The starting design is a 64-residue minibinder that lays its second and third helices, and the loop between them, against a putative helix-turn-helix transposase protein from Bacillales. All structures and binding effects here are predictions and may not hold in an experiment.

Target: MLRGQKVFFRASKADLDRLYACNRESARVWNECLRLAKEHFLQHGCWITKNELQKQTKRKFHLHSQTIQAVCHKYLFARQAAHQAIQQGHPARYPYKKKKYFPTKWAKDGFKIYENGKMGLSMGIHHGKRKKPIVVYASHLPKGTIKEIECCWDQGLFWL

Starting binder: MSEEEKEAVREVIRSLIAEVERRGLSQSAKIRAKESGHYMLDGLTLEEAIQAKEKILERGEREQ

In silico complex, binder last:
């Protein structure tokens, strides 16, 4: 599996603002995962399940559905990684800190690549209407199949 | 959180582990109590830690 290649890109000011908004919204998904997990822990003395976490976050954010799921998966992965490290006697902390920004990921159904480096990043469907995709122009695309795209506000880069 | 509040939460964690042992709860309850302590110190206030202790013990009792 090819792991992350950073690419330079350009976009209109409006689409750059939308990308920053996506990173803010992705952080809101992460913070909601923290809130739901804490609430469940306080009510039941155990961790919220993957299925319940995904159910409680579904369609509640201004992001493509797979983008929301990707944040939930990153939270669950971080929780499992902490669990394994603790069991091995390593210092580790379960996720607890809120974030201001979080990487936004589009899985294979969440983006379309055109010729000349143009890419459309899906924003999903709201109120029965497909939102206009975010358009970016990458200066160079890696060869081979691109399986996912990740936008990080602080770095201004995509990962493939 | 102050160092004083952190130490109070550590006392809650120690009390939880001791109470799991005293009540003779299952090995899985003992493991959960120890692992929950790692979260309590970083993620919870003192009042929340006390509430979590009660729920962890309650769950451990139901599982027997």
């Amino acid at each position: 599996m090819l792991r992350g290649q950073k690419v330079f890109f350009r976009a209109s000011k409006a689409d750059l603002d939308r990308l920053y908004a996506c990173n803010r919204e992705s952080a809101r998904v992460w913070n909601e995962c923290l809130r739901l997990a804490k609430e469940h822990f306080l009510q039941h003395g155990c961790w919220i399940t993957k299925n319940e976490l995904q159910k409680q976050t579904k369609r509640k954010f201004h992001l493509h559905s797979q983008t929301i799921q990707a944040v939930c998966h990153k939270y669950l992965f971080a929780r499992q990684a902490a669990h394994q490290a603790i069991q091995q006697g390593h210092p580790a902390r379960y996720p607890y800190k809120k974030k201001k920004y979080f990487p936004t990921k589009w899985a294979k159904d969440g983006f379309k690549i055109y010729e000349n480096g143009k890419m459309g990043l899906s924003m999903g469907i709201h109120h029965g209407k497909r939102k206009k995709p975010i358009v970016v122009y990458a200066s160079h695309l890696p060869k081979g199949t691109i399986k996912e795209i990740e936008c990080c506000w602080d770095q201004g880069l995509f990962w493939l | 959180m102050s160092e004083e509040e952190k130490e109070a939460v550590r006392e809650v964690i120690r009390s939880l582990i001791a109470e799991v042992e005293r009540r003779g709860l299952s090995q899985s309850a003992k493991i959960r109590a120890k692992e929950s302590g790692h979260y309590m110190l970083d993620g919870l206030t003192l009042e929340e830690a006390i509430q979590a202790k009660e729920k962890i013990l309650e769950r451990g009792e139901r599982e027997q």

Binder helix 2 lies along the target's F41 and Y94 and reaches H83, I86 and R93. The loop and helix 3 cover the target's stretch from K38 to C46. Every substitution is in the binder, and each mutant is compared with the template, the best design so far.

The first mutant is Q27→D + L44→M. Q27 has no lasting target contact, while L44 rests on target K38 and L42. The calculation sees essentially no change, and the template stays. M44 keeps L42 but leaves K38, which binder Y39, E48 and the G43 backbone now engage, perhaps in compensation.

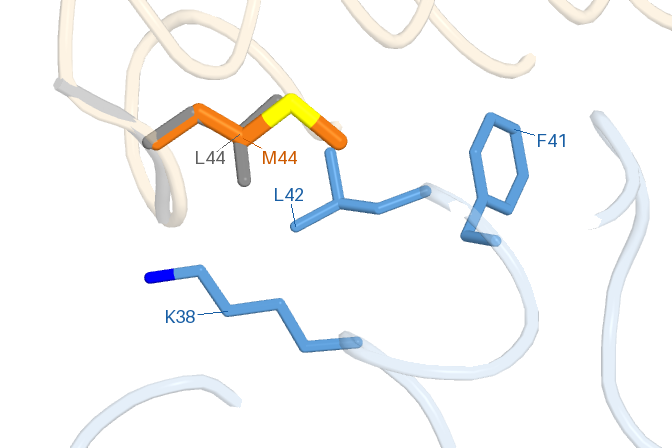
L44→M beside target K38, F41 and L42, with the old side chain gray, the new one orange and the target blue. Here and below, any dashes link polar atoms that lie close in one sampled model; the text goes by what most predictions agree on, which may be fewer bonds.

L44→R + Q51→N + K55→R + I56→S alters the loop and helix 3. Besides L44's contacts, it involves Q51's hydrogen bond to the target's L42 backbone, K55's contact with target Q43 and I56's with target G45. The result is a large predicted loss, with no reliable placement of the binder. Arginine near target K38 may be repelled, and serine offers little packing surface.

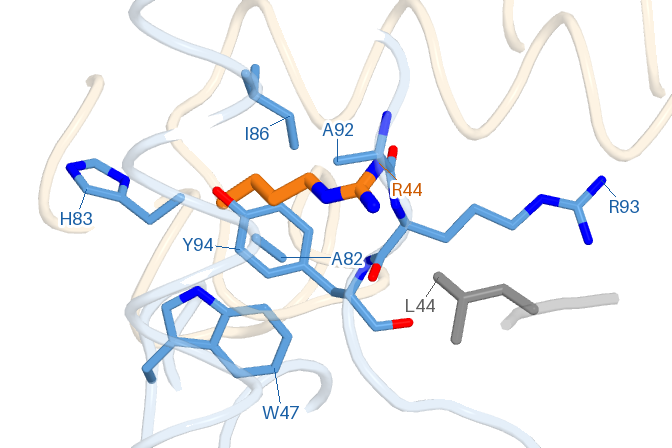
L44→R overlaid on the template's pose, with target W47, H83, I86 and Y94.

In E35→D + D42→S + E48→L + I56→M, the original E35 hydrogen-bonds to target H83. D42 forms a salt bridge with target R93 and touches Y96, E48 pairs with target K38 and touches L42, and I56 meets target G45. The mutant ranks far worse. Its pose is uncertain, plausibly because both salt bridges lose their acid.

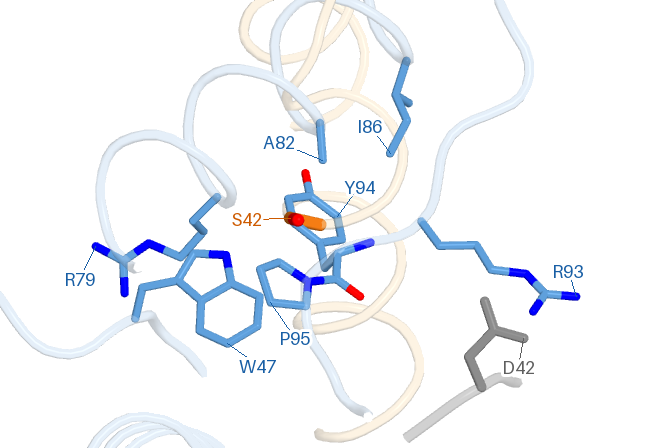
D42→S overlaid on the template's pose, with target I86, R93 and Y94.

D42→W + E48→F puts aromatics in place of the acids paired with target R93 and K38. The calculation strongly disfavors it and finds no dependable arrangement. Rings can lie against basic side chains, but these apparently cannot replace the charge pairs, or are too bulky.

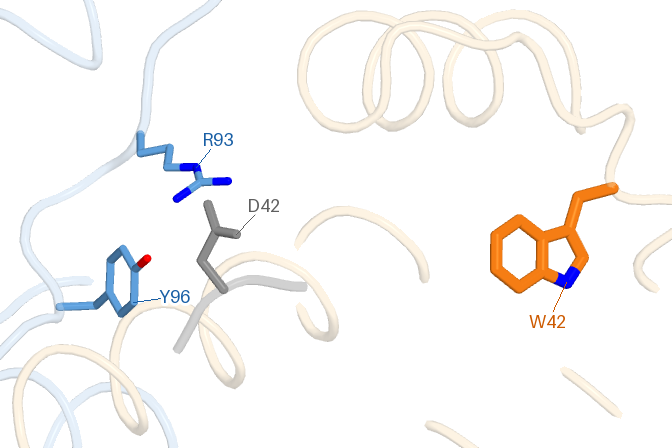
D42→W overlaid on the template's pose, with target R93 and Y96.

Next comes H38→I + D42→F + L44→Y + K55→Y. H38 sits against target I86 and Y94, and the others contact target R93 and Y96, K38 and L42, and Q43, respectively. The modelled interaction gets much weaker, and the docking is unresolved. Added hydrophobic surface does not seem to offset crowding or the missing partner for R93.

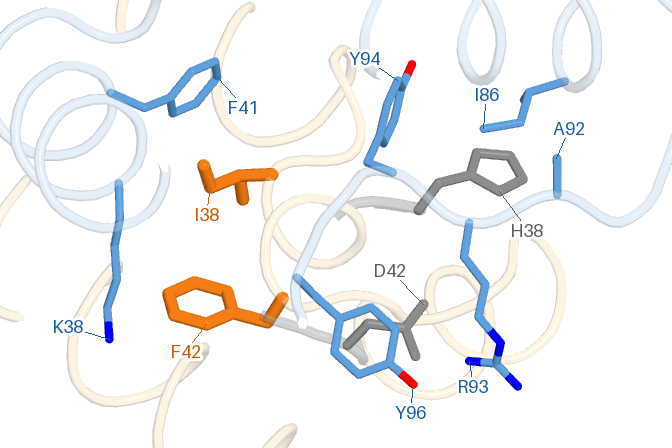
D42→F and H38→I, with target I86, R93, Y94 and Y96.

I31→N + Y39→F + D42→E + L44→F combines a position lacking steady contact with Y39, which nestles against target F41, W47 and Y94, and with the D42 and L44 contacts. It ranks worse. Yet F39 keeps its partners and adds target K38, E42 still bridges to target R93, and F44 holds target K38 and L42. Similar chemistry may preserve the pose, but the contacts do not explain the loss.

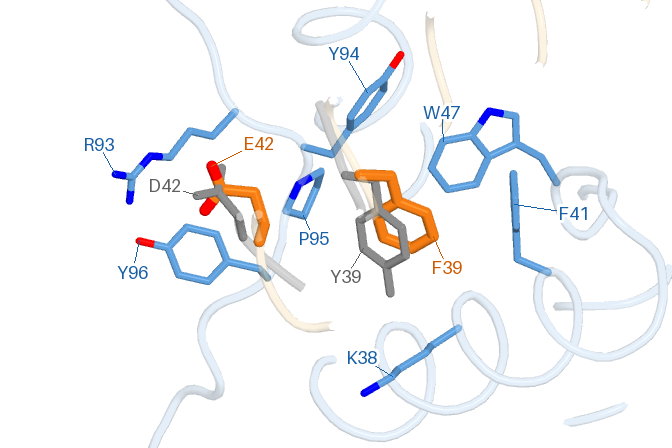
Y39→F and D42→E, with target F41, W47, R93 and Y94.

L44→R + E48→D changes two residues that both meet target K38 and L42. This is predicted to destabilize the complex severely, leaving its geometry in doubt. A new positive charge near K38, combined with a shorter acid that may not reach it, is a likely cause.

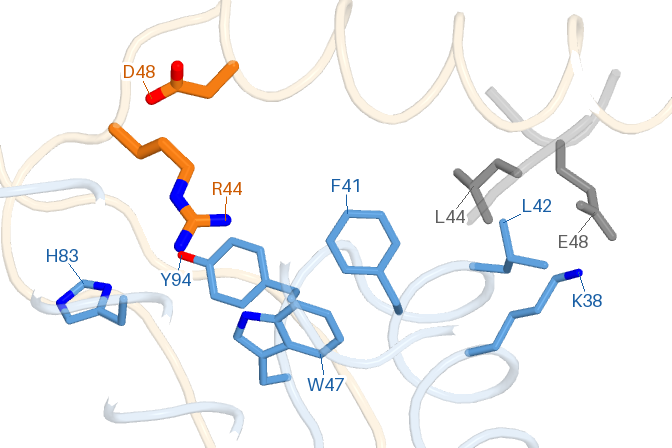
L44→R and E48→D overlaid on the template's pose, with target K38, F41 and L42.

Q27→E + I31→R + H38→D + G43→I lies wholly in helix 2. Q27 and I31 make no steady contact, H38 touches target I86 and Y94, and G43 only grazes target K38 and Y96. It brings a large predicted gain and becomes the template.

I43 now packs against target K38, Y94 and Y96, while D38 keeps only target I86, and E27 and R31 remain unengaged. Binder M40 picks up target F41, and D42 adds a backbone hydrogen bond to target R93. In exchange, E35 touches target H83 without hydrogen-bonding, Y39 leaves target W47, and D42 leaves target Y96. Isoleucine probably fills space that glycine left empty between the lysine's carbon chain and the tyrosine rings, though no mutant isolates its share.

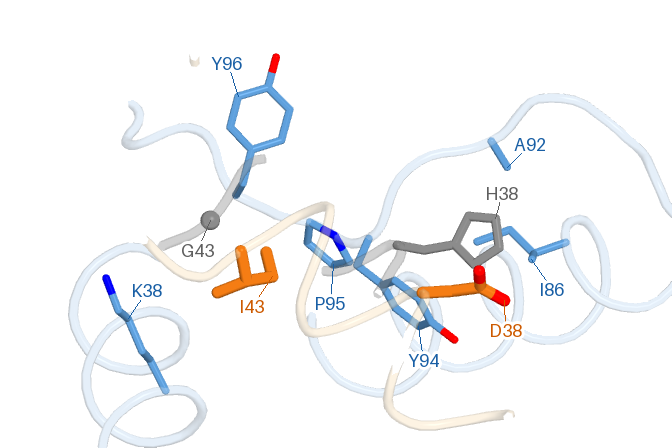
G43→I and H38→D, with target K38, I86, Y94 and Y96.

On this template, K55→Q + I56→A shortens the side chains touching target Q43 and G45. It is heavily disfavored by the calculation, and no trustworthy pose emerges. A glycine exposes the target's backbone, and alanine may be too small to cover it.

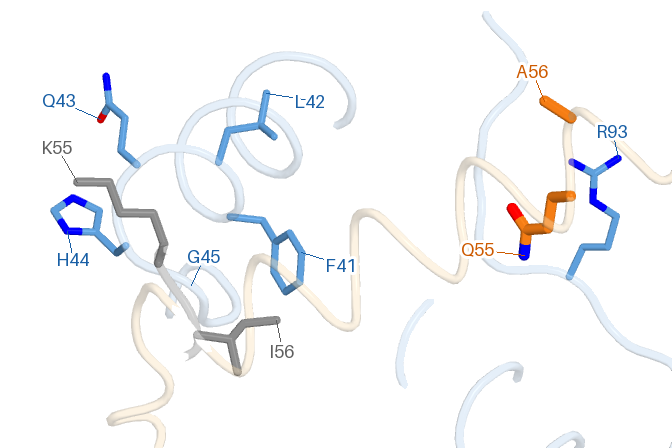
K55→Q and I56→A overlaid on the template's pose, with target Q43, H44 and G45.

Y39→H + D42→S + L44→N + I56→V spans the interface. Y39 meets target F41 and Y94, L44 meets target K38, F41 and L42, and I56 meets target G45. D42 both pairs with target R93 and hydrogen-bonds to the Y94 backbone. The predicted loss is large, and the binder's position is unclear. Losing the acid while making the packing around F41 more polar could account for it.

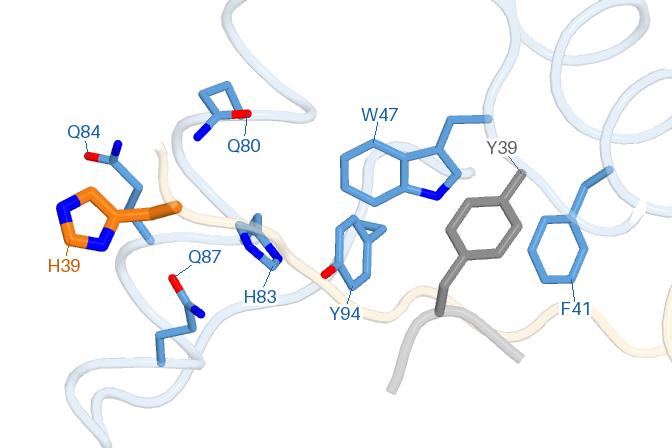
Y39→H overlaid on the template's pose, with target F41, W47 and Y94.

Q51→Y + K55→L replaces the glutamine that hydrogen-bonds to the target's L42 backbone and the lysine beside target Q43. The mutant ranks far worse. L55 contacts both L42 and Q43, but Y51 merely brushes L42 and the hydrogen bond is gone. This suggests that extra nonpolar contact is a poor trade for satisfying that backbone.

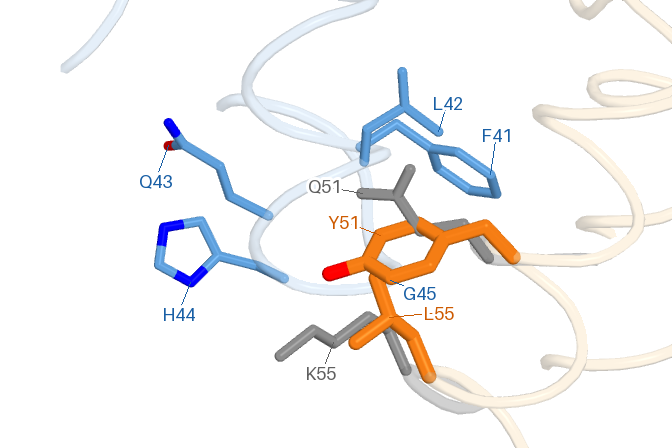
K55→L and Q51→Y, with target L42, Q43 and G45.

D38→K + D42→G + E48→L + I56→T affects the contacts with target I86, R93, K38 and G45, respectively. The modelled interaction weakens sharply, without a credible pose. Removing these acids and adding a lysine probably suits the target's basic residues badly, and glycine may loosen helix 2.

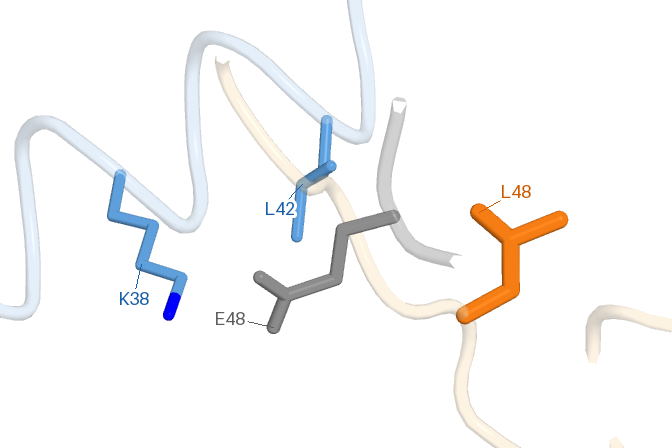
E48→L overlaid on the template's pose, with target K38 and L42.

K34→L + G37→A changes two helix 2 residues with no persistent target contact. It is predicted to stabilize the complex and is carried forward. Neither new side chain engages the target, but binder D38 now reaches target Y94. Alanine favors a helix more than glycine does, so a firmer helix 2 is one possible explanation, although leucine may also contribute.

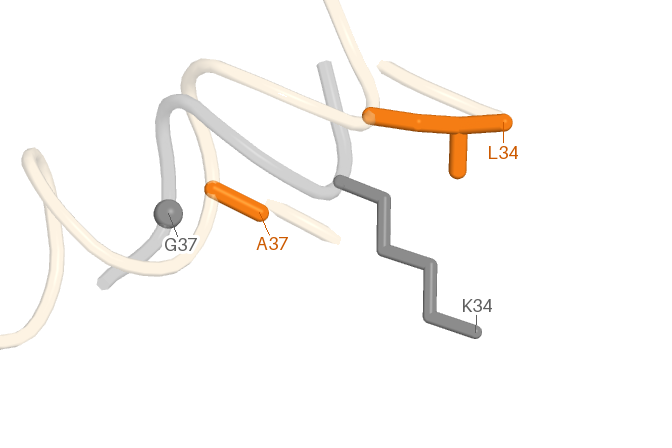
K34→L and G37→A, with no target residue near enough to be drawn.

S36→A + L44→E + E48→R + K55→E takes in S36, which touches target F41, along with the residues facing target K38, L42 and Q43. The calculation disfavors it by a wide margin and cannot place the binder with confidence. Arginine would repel K38, and glutamate at 44 brings charge into a largely nonpolar contact.

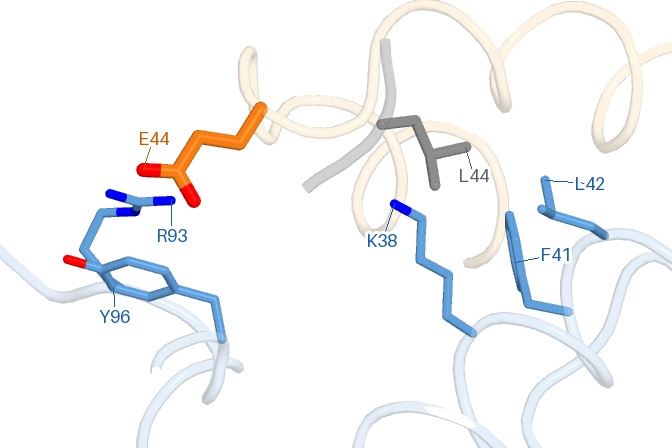
L44→E overlaid on the template's pose, with target K38, F41 and L42.

In R32→Q + D38→T + M40→K + D42→N, the outgoing R32 skims target G45 and C46, D38 touches target I86 and Y94, M40 lies on target F41, and D42 pairs with target R93. A large predicted loss follows, with the pose undetermined. Asparagine keeps aspartate's shape without its charge, and lysine may be a poorer partner for F41 than methionine.

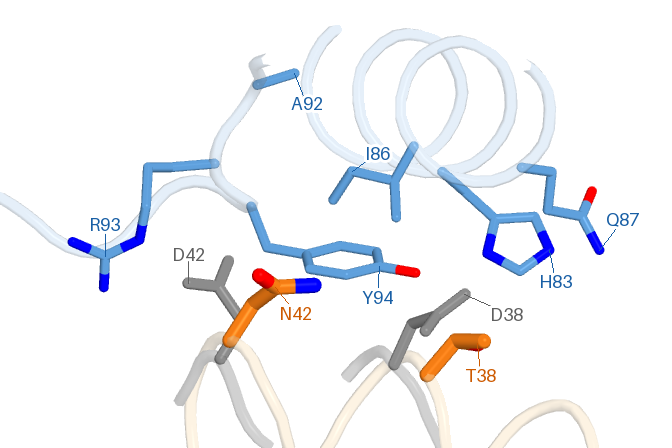
D42→N and D38→T overlaid on the template's pose, with target I86, R93 and Y94.

E35→T + D42→H + I43→K + E48→W alters a faint contact with target H83, both salt bridges, and the packing against target K38, Y94 and Y96. It ranks far worse and yields no settled complex. With those acids gone, a lysine next to target K38 is likely to be especially unwelcome.

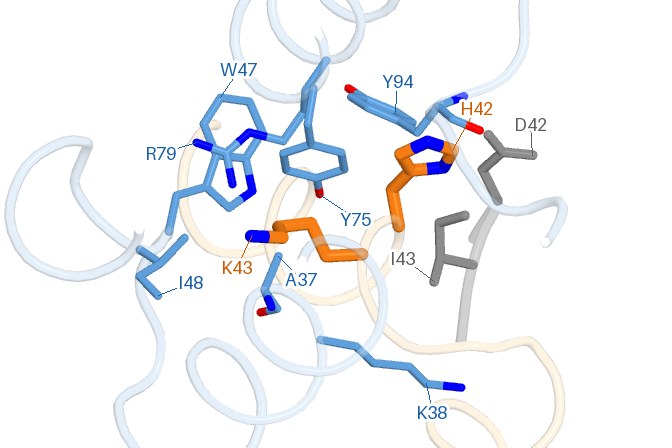
D42→H and I43→K overlaid on the template's pose, with target K38, W47 and Y94.

R32→Y + S36→W + Y39→F + K55→I changes the residues near target G45 and C46, F41, F41 and Y94, and Q43, respectively. The modelled interaction becomes much weaker, and the placement is unreliable. F39 was compatible with a defined pose earlier, so tryptophan crowding serine's small space is a likelier suspect, though not an isolated one.

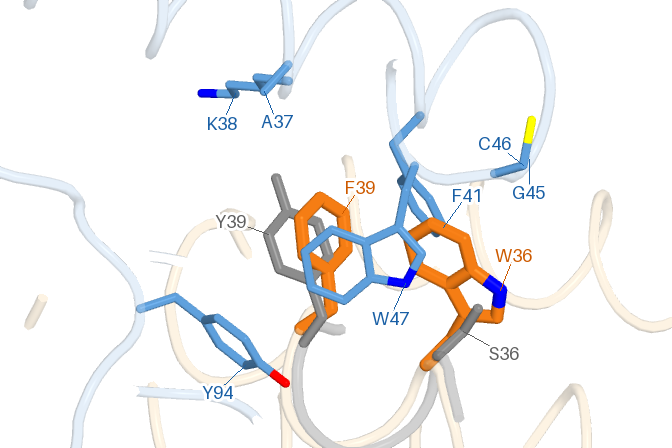
Y39→F and S36→W, with target F41, G45, W47 and Y94.

The best design carries Q27→E + I31→R + K34→L + G37→A + H38→D + G43→I. It ranks far better than the start, and its interface is predicted with confidence.

Final binder: MSEEEKEAVREVIRSLIAEVERRGLSESAKRRALESADYMLDILTLEEAIQAKEKILERGEREQ

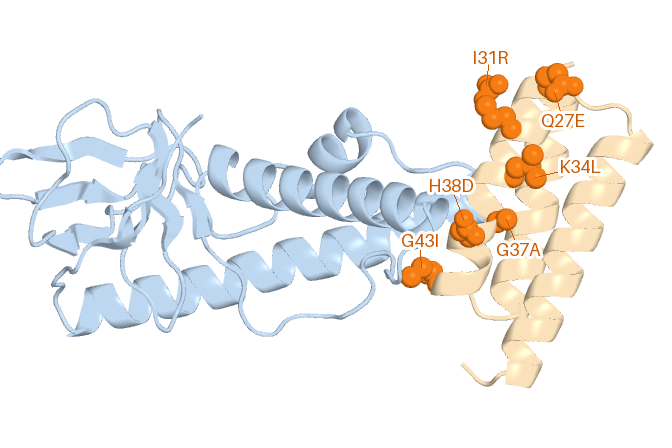
The whole final complex, with the target pale blue, the binder pale orange and side chains that differ from the start as orange spheres.

The predictions favor a hydrophobic center flanked by acids. Binder Y39, M40 and L44 gather around target F41, joined by a small S36 and A52, while I43 supplies nonpolar bulk against target K38, Y94 and Y96. Aspartate at 42 pairs with target R93, and glutamate at 48 with target K38. Helix 3 does best with Q51 hydrogen-bonding to the target's L42 backbone, K55 beside target Q43 and I56 over target G45. On helix 2, the favored design has aspartate at 38, and leucine and alanine just off the interface at 34 and 37.

The calculation argues against removing either salt-bridging acid, putting charged or strongly polar residues at 44, placing positive charge near target K38, shrinking I56, or adding large aromatics at established contacts. Every mutant combines substitutions, so these preferences are inferred from patterns, and no single position's effect is established.